# Exploring a minibinder against phenazine biosynthesis protein phzB 2

The target is phenazine biosynthesis protein phzB 2 from Oscillospiraceae.

Target sequence: MDFEIKYYDPADDALRQKNMQAVIGYMTAAGEDRLNRWKLFVDGPDSTLSLGFAGQKEPVVNRGIGNIRTTNESYVRDFPDWSFKNLVLRLTGDPNIIFVEADGAGTSLKAGTEERASTQHSEHSLHRFILEDGKIKHYTEFMNPINELLKLGFKMPY

Starting binder sequence: GKEPREVLEGFTREERIEIVKALIKNLKISLDVYTEAQGPDSENVRIIRLFIKVFEDYLKELES

This is the structural model for those sequences.
Amino acid sequence: MDFEIKYYDPADDALRQKNMQAVIGYMTAAGEDRLNRWKLFVDGPDSTLSLGFAGQKEPVVNRGIGNIRTTNESYVRDFPDWSFKNLVLRLTGDPNIIFVEADGAGTSLKAGTEERASTQHSEHSLHRFILEDGKIKHYTEFMNPINELLKLGFKMPY
Amino acid sequence: GKEPREVLEGFTREERIEIVKALIKNLKISLDVYTEAQGPDSENVRIIRLFIKVFEDYLKELES
Repeated sequence: MDFEIKYYDPADDALRQKNMQAVIGYMTAAGEDRLNRWKLFVDGPDSTLSLGFAGQKEPVVNRGIGNIRTTNESYVRDFPDWSFKNLVLRLTGDPNIIFVEADGAGTSLKAGTEERASTQHSEHSLHRFILEDGKIKHYTEFMNPINELLKLGFKMPY
Repeated sequence: GKEPREVLEGFTREERIEIVKALIKNLKISLDVYTEAQGPDSENVRIIRLFIKVFEDYLKELES
């Protein structure tokens, strides 16, 4: 396991609050504001919106503000009533790293149509935000890997 | 639910090796993220570790 350990520093409180507001804005956006989530990202070529997963697929990475905008618009179109509930924000010693646990729920449409493809239940997911001065630099949504393996047919390991 | 051999029944040995390697890689990424978010003693971390062991044992079988 390769990571840094950073201790809480009260000198970071203003930055932490600024970063937290971006995270809250992203996670709680509703209605028309969901189309504006891309504006919460650092404007540049290196920002990412990613879908992490368990399974055989590589993570989906949308790099650059243009791709992030386009991807966000497709999510709003394809998941018109999606919402996150039961939010738990987990601040870290690094003011630029915030995790959110949430239950996401909604329905899906077939891409580019109004035809319903499926109804989804609330599913727990883990969200990691890496921020830069109050803007999202890297956002990743991690599906719960245990649930994904069970959906593929694997038994619990105990 | 089923054992890994049964879930992957439709794949060749070489395909199963690649699939299981990818599963282990992604589970290790999830392990790191869930450890950071929930702590090393959390239920999700515990179960993810057990899944990694299951797939590592199966990979060893496939490659032997």

Every structure and effect described here comes from a computer prediction of the interface, and none is measured.

## 1. E43R

Q: Binder E43, in helix 3, has no stable contact with the target. What does reversing its charge with E43R do?

A: The mutant is predicted to bind worse, so the starting design remains the running best. R43 hydrogen-bonds to target Y158, and binder Y34 to target H124, but these gains do not explain the decline.

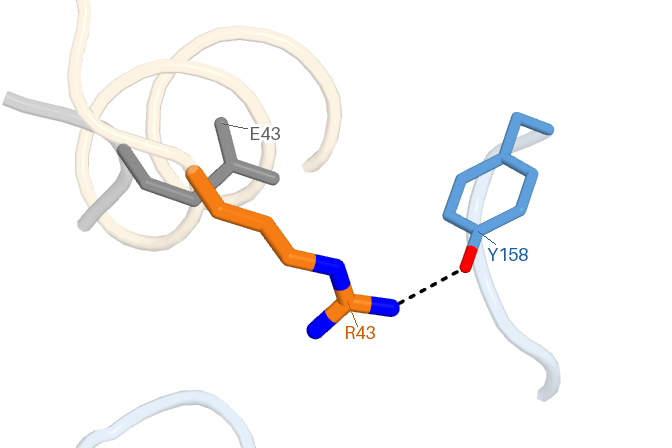
E43R beside target Y158, with the old side chain gray, the new one orange and target residues blue. Each close-up shows one of several predicted models, with close polar atoms joined by dashes; the text counts only contacts that most of the models share.

## 2. V54T

Q: Binder V54, in helix 3, rests against target P157. How does V54T fare?

A: It is predicted to be tolerated, with about no change, and is not kept. Threonine, similar in shape but more polar, only grazes P157, suggesting that this contact contributes little.

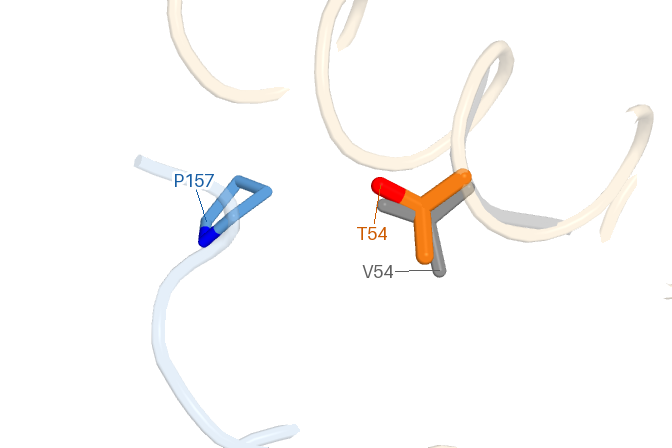
V54T beside target P157.

## 3. K2Y

Q: Binder K2, in the N-terminal loop, forms backbone-to-backbone hydrogen bonds with target G153 and K155. What follows from K2Y?

A: The calculation disfavors it, and it is dropped. Y2 makes no lasting contact, and other losses include the salt bridge from binder E3 to target K155. The new side chain may shift the loop and so undo its backbone pairing.

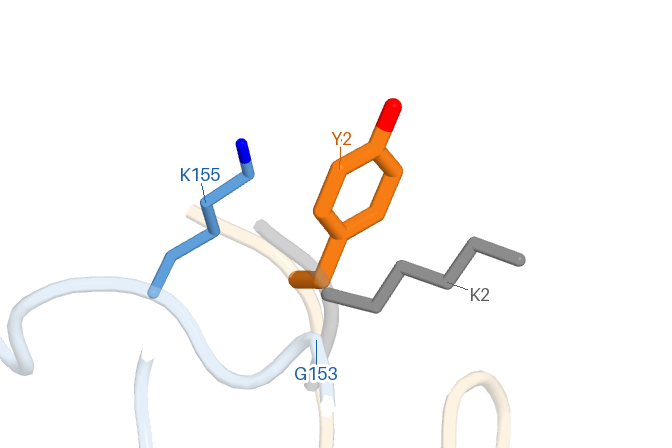
K2Y with target G153 and K155.

## 4. F51V

Q: Binder F51, in helix 3, lies against target L149 and P157. What happens with F51V?

A: This mutant comes out far behind in the prediction and is set aside. The model cannot place it reliably on the target. Valine is probably too short to fill the space the ring occupies.

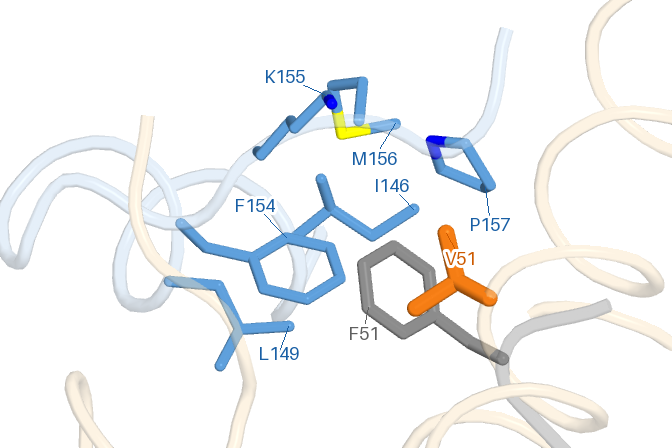
F51V among target residues including I146, L149, F154 and P157.

## 5. L27H

Q: Binder L27, in helix 2, touches target P145 and L149. What is the effect of L27H?

A: The substitution is predicted to be very damaging, so L27 stays. No dependable bound arrangement emerges. A polar histidine ring likely suits these nonpolar partners poorly.

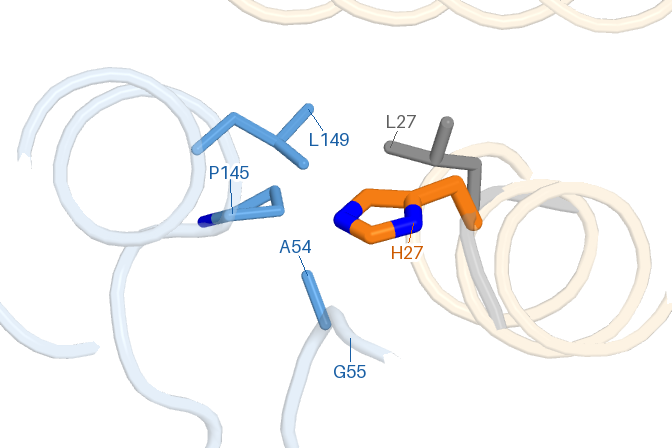
L27H overlaid on the earlier pose, with target A54, G55, P145 and L149.

## 6. Y34K

Q: Binder Y34, in helix 2, contacts target L126 and P145. How does Y34K compare?

A: By the model, it is much less likely to bind, and Y34 is retained. The mutant's placement is uncertain. Lysine presumably cannot replace the broad aromatic face, and it brings a charge to a hydrophobic patch.

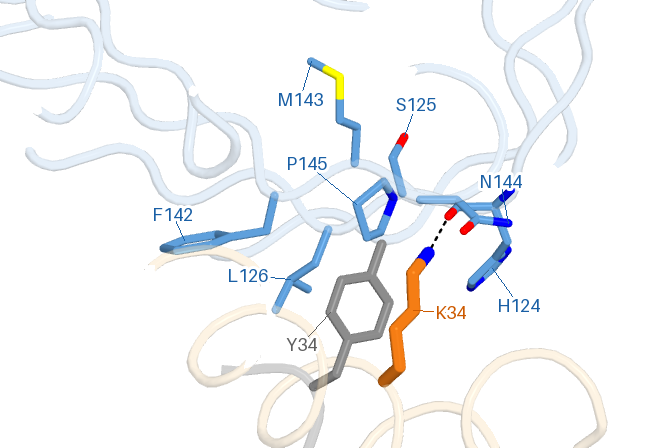
Y34K with target residues including H124, L126, F142 and P145.

## 7. F51I

Q: F51I puts isoleucine where the binder's ring meets target L149 and P157. What is the result?

A: The mutant is strongly disfavored by the calculation and is discarded. Its bound position is unresolved. Taken with valine, this suggests that the site needs phenylalanine's reach or flat shape as well as its hydrophobicity.

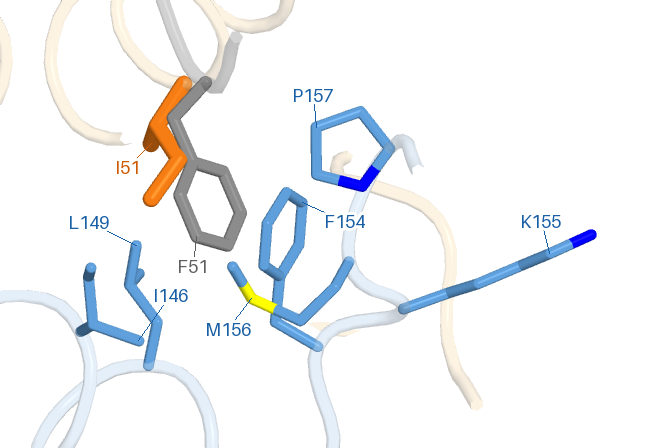
F51I near target residues including L149, M156 and P157.

## 8. V33R

Q: Binder V33, in helix 2, sits against target F99, L126 and F142. What does V33R do?

A: It is predicted to bind far worse, leaving the running best unchanged. The model finds no convincing fit. Arginine is probably too large for this hydrophobic spot, and its charge may add to the cost.

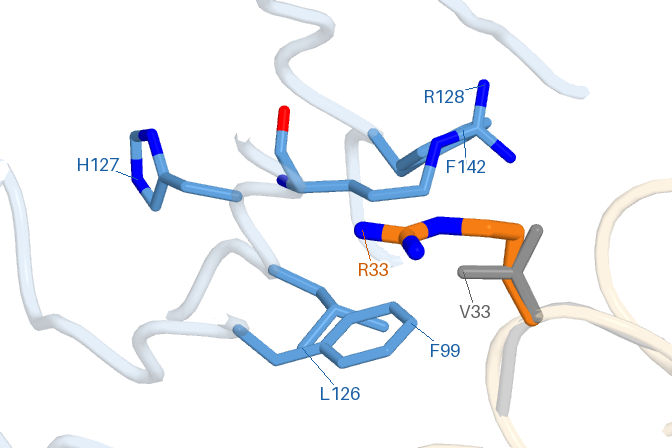
V33R overlaid on the earlier pose, near target F99, L126, R128 and F142.

## 9. Q38K

Q: Binder Q38, in helix 2, hydrogen-bonds to target E101. How does Q38K fare?

A: It comes out ahead in the prediction and becomes the running best. K38 forms a salt bridge with E101 and also touches target R90. Binder F51 gains contact with target M156, while binder N44 eases away from target I146. Attraction to E101 appears to outweigh repulsion from the positive R90.

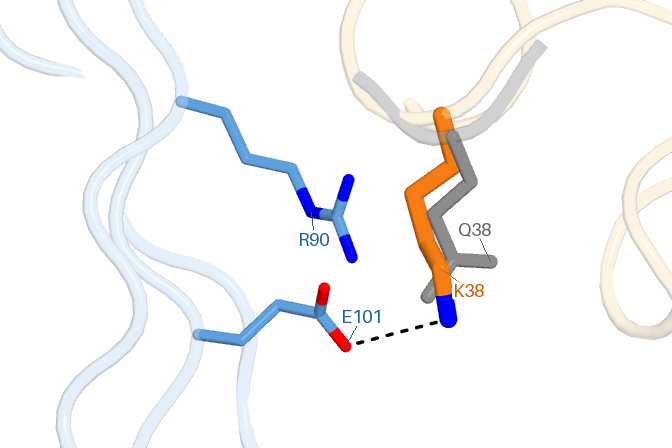
Q38K with target R90 and E101.

## 10. G1F

Q: Binder G1, at the tip of the N-terminal loop, only brushes target G153, F154 and K155. What happens when G1F is added to the Q38K design?

A: The calculation strongly disfavors it, so G1 stays. F1 lies against target K155, but binder E3 loses its packing there, binder K2 loses its backbone bond to target G153, and binder I47 leaves target P157. The ring seems to displace more useful contacts than it makes.

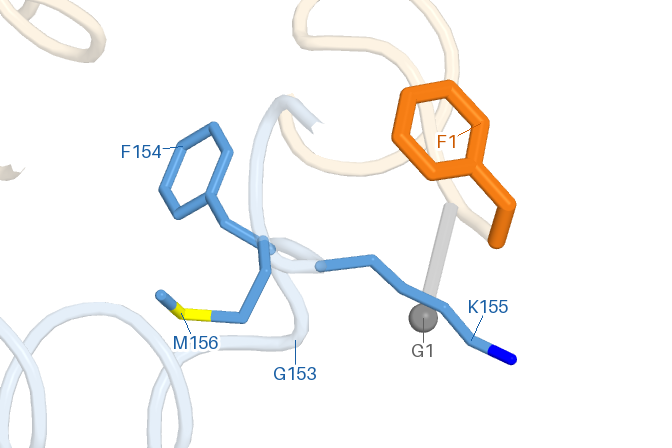
G1F with target G153, F154, K155 and M156.

## 11. G1Y

Q: G1Y replaces the same lightly engaged binder glycine with tyrosine. How does it compare with the running best?

A: It is predicted to bind much worse and is not kept. Y1 settles against target P157, which binder I47 no longer touches. Both aromatic substitutions cost that contact, so bulk at the terminus may disturb how helix 3 meets the target's tail.

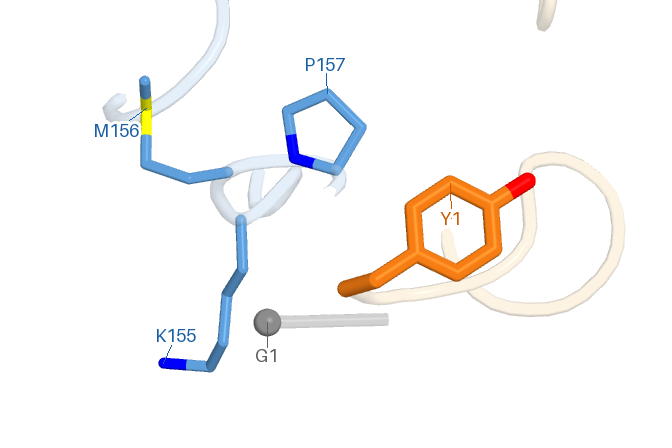
G1Y with target K155, M156 and P157, the old binder overlaid on the new pose.

## 12. N26I

Q: Binder N26, in helix 2, hydrogen-bonds to the backbone of target G55 and K57. What follows from N26I?

A: The mutant falls far behind in the prediction and is dropped. It has no trustworthy placement. Isoleucine's side chain cannot form hydrogen bonds, which probably releases an anchor on this target loop.

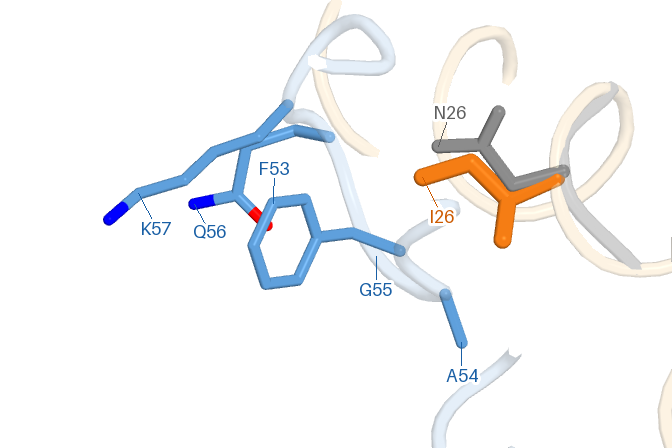
N26I overlaid on the earlier pose, with target residues F53 through K57.

## 13. K38E

Q: Binder K38 pairs with target E101, close to target R90. What is the effect of K38E?

A: The reversal is predicted to be highly damaging, and K38 remains. E38 holds no consistent contact, and binder N26 loses its bonds to target G55 and K57. Repulsion from E101 is a likely cause, with no sign that R90 offers a substitute partner.

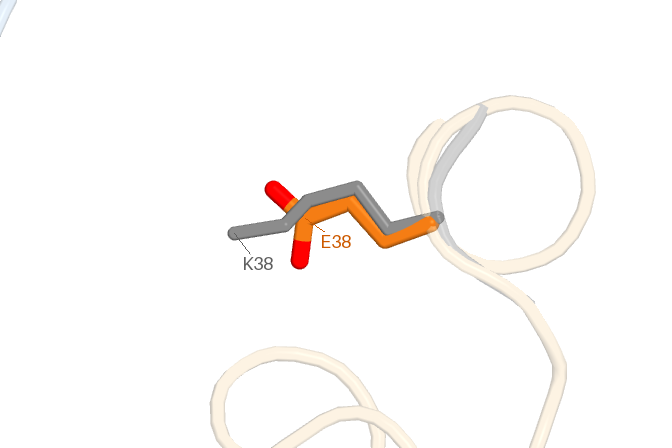
K38E with the old binder overlaid on the new pose and no target residue near enough to draw.

## 14. V33Y

Q: In the running best, binder V33 contacts target L126 and F142. How does V33Y fare?

A: The model makes this mutant far less likely to bind, so it is set aside. Y33 touches L126 and hydrogen-bonds to target H124, but binder N26 loses both bonds to the target backbone and binder A22 leaves target Q56. The large ring may push helix 2 out of position.

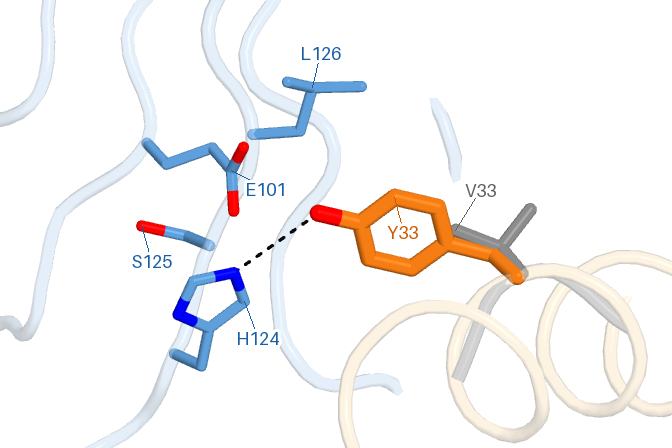
V33Y with target E101, H124, S125 and L126, the old binder overlaid on the new pose.

## 15. V33I

Q: V33I adds one carbon to the binder side chain facing target L126 and F142. What does that do?

A: It is heavily disfavored by the calculation, and V33 stays. I33 meets target F53 and L126 instead. Contacts appear elsewhere, including with target H124, but the losses include binder N26's bond to target G55. All three replacements are larger than valine, which points to a tight size limit.

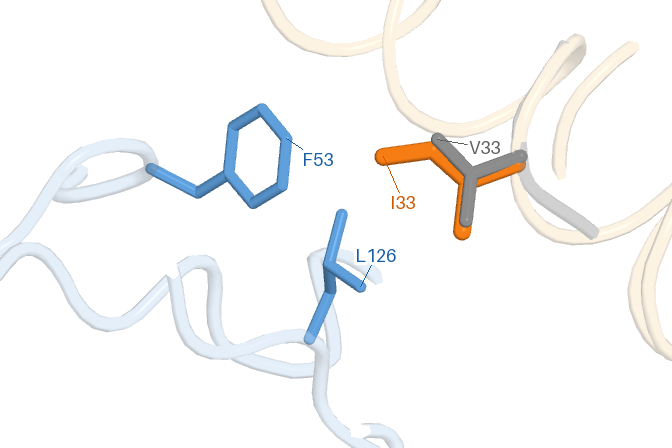
V33I with target F53 and L126, the old binder overlaid on the new pose.

## 16. F51V with K38 present

Q: Binder F51 now touches target I146, L149, M156 and P157. What does F51V do in this setting?

A: Predicted binding is again much worse, so F51 is retained. The model settles on no reliable complex. The salt bridge from binder K38 apparently cannot make up for the missing ring.

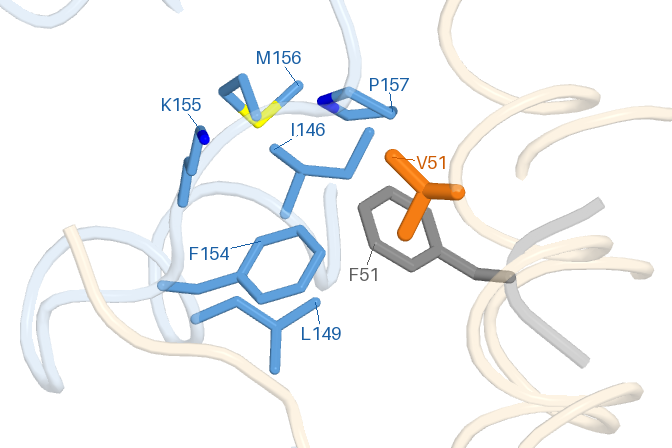
F51V with target residues including I146, L149, M156 and P157.

## 17. N44D

Q: Binder N44, in helix 3, makes only glancing contact with target I146. How does N44D compare?

A: The substitution is predicted to be advantageous and joins Q38K in the running best. D44 hydrogen-bonds to target N144, although binder V7 loses contact with target G153, and binder F51 with target M156. Aspartate is a stronger hydrogen-bond acceptor of nearly the same size, which plausibly explains the gain.

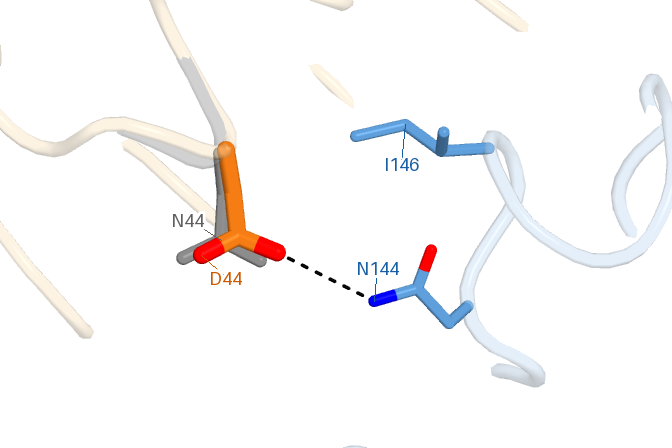
N44D with target N144 and I146.

## 18. Y34K with K38 and D44 present

Q: Binder Y34 still lies against target L126 and P145. What happens when Y34K is made in the Q38K+N44D design?

A: The prediction puts it far behind, and it is discarded. Once more the binder cannot be placed with confidence, supporting the idea that this patch needs tyrosine's broad surface.

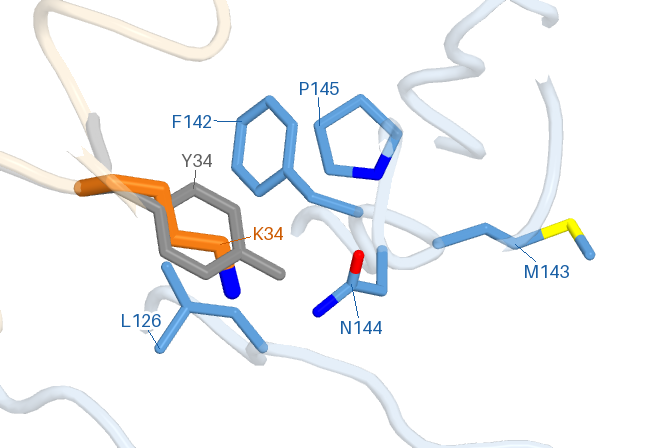
Y34K overlaid on the earlier pose, near target L126, F142 and P145.

## 19. K38H

Q: Binder K38 touches target R90 and forms its salt bridge with target E101. What is the result of K38H?

A: The mutant is predicted to bind far worse and is not adopted. H38 contacts target H124 instead, binder A37 leaves target L126, and binder A22 and N26 lose contacts with target Q56 and G55, respectively. Shorter and mostly neutral, histidine probably cannot sustain the charge pair.

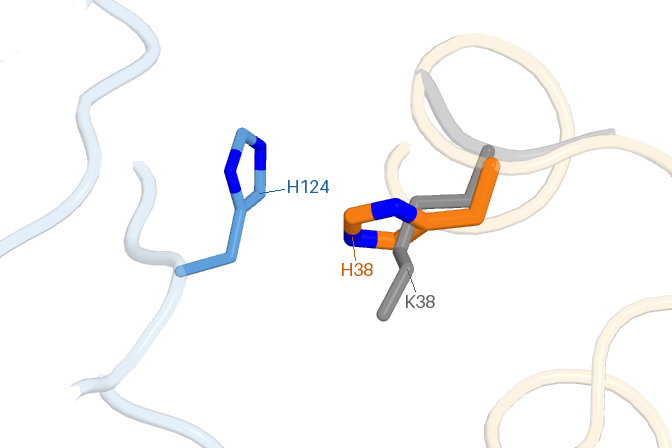
K38H with target H124, the old binder overlaid on the new pose.

## The resulting design

The best design overall is Q38K+N44D, which is predicted to bind far better than the start and has a confidently modelled interface.

Final binder sequence: GKEPREVLEGFTREERIEIVKALIKNLKISLDVYTEAKGPDSEDVRIIRLFIKVFEDYLKELES

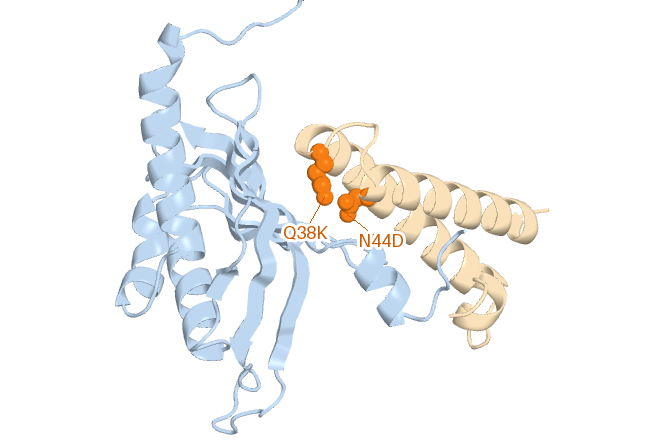
The final complex, with the target pale blue, the binder pale orange and the Q38K+N44D side chains as orange spheres.

## What this target wants from a binder

The predictions favor a closely fitted hydrophobic center. On the binder, that means leucine at 27 against target P145 and L149, compact valine at 33 against target L126 and F142, and aromatic rings at 34 and 51, facing target L126 and P145 and target L149 and P157, respectively.

Around that center, they favor well-matched polar groups: binder N26 for the backbone of target G55 and K57, a long positive side chain at 38 for target E101, and a short acceptor such as aspartate at 44 for target N144. The binder's N-terminal loop does best as it starts, with its backbone paired to target G153 and K155, while position 54 tolerates threonine.

The predictions argue against enlarging binder V33, shrinking F51, or placing aromatics at 1 or 2, isoleucine at 26, histidine at 27, lysine at 34, glutamate or histidine at 38, or arginine at 43. Several disfavored mutants gain contacts, so each new contact should be weighed against what is lost elsewhere.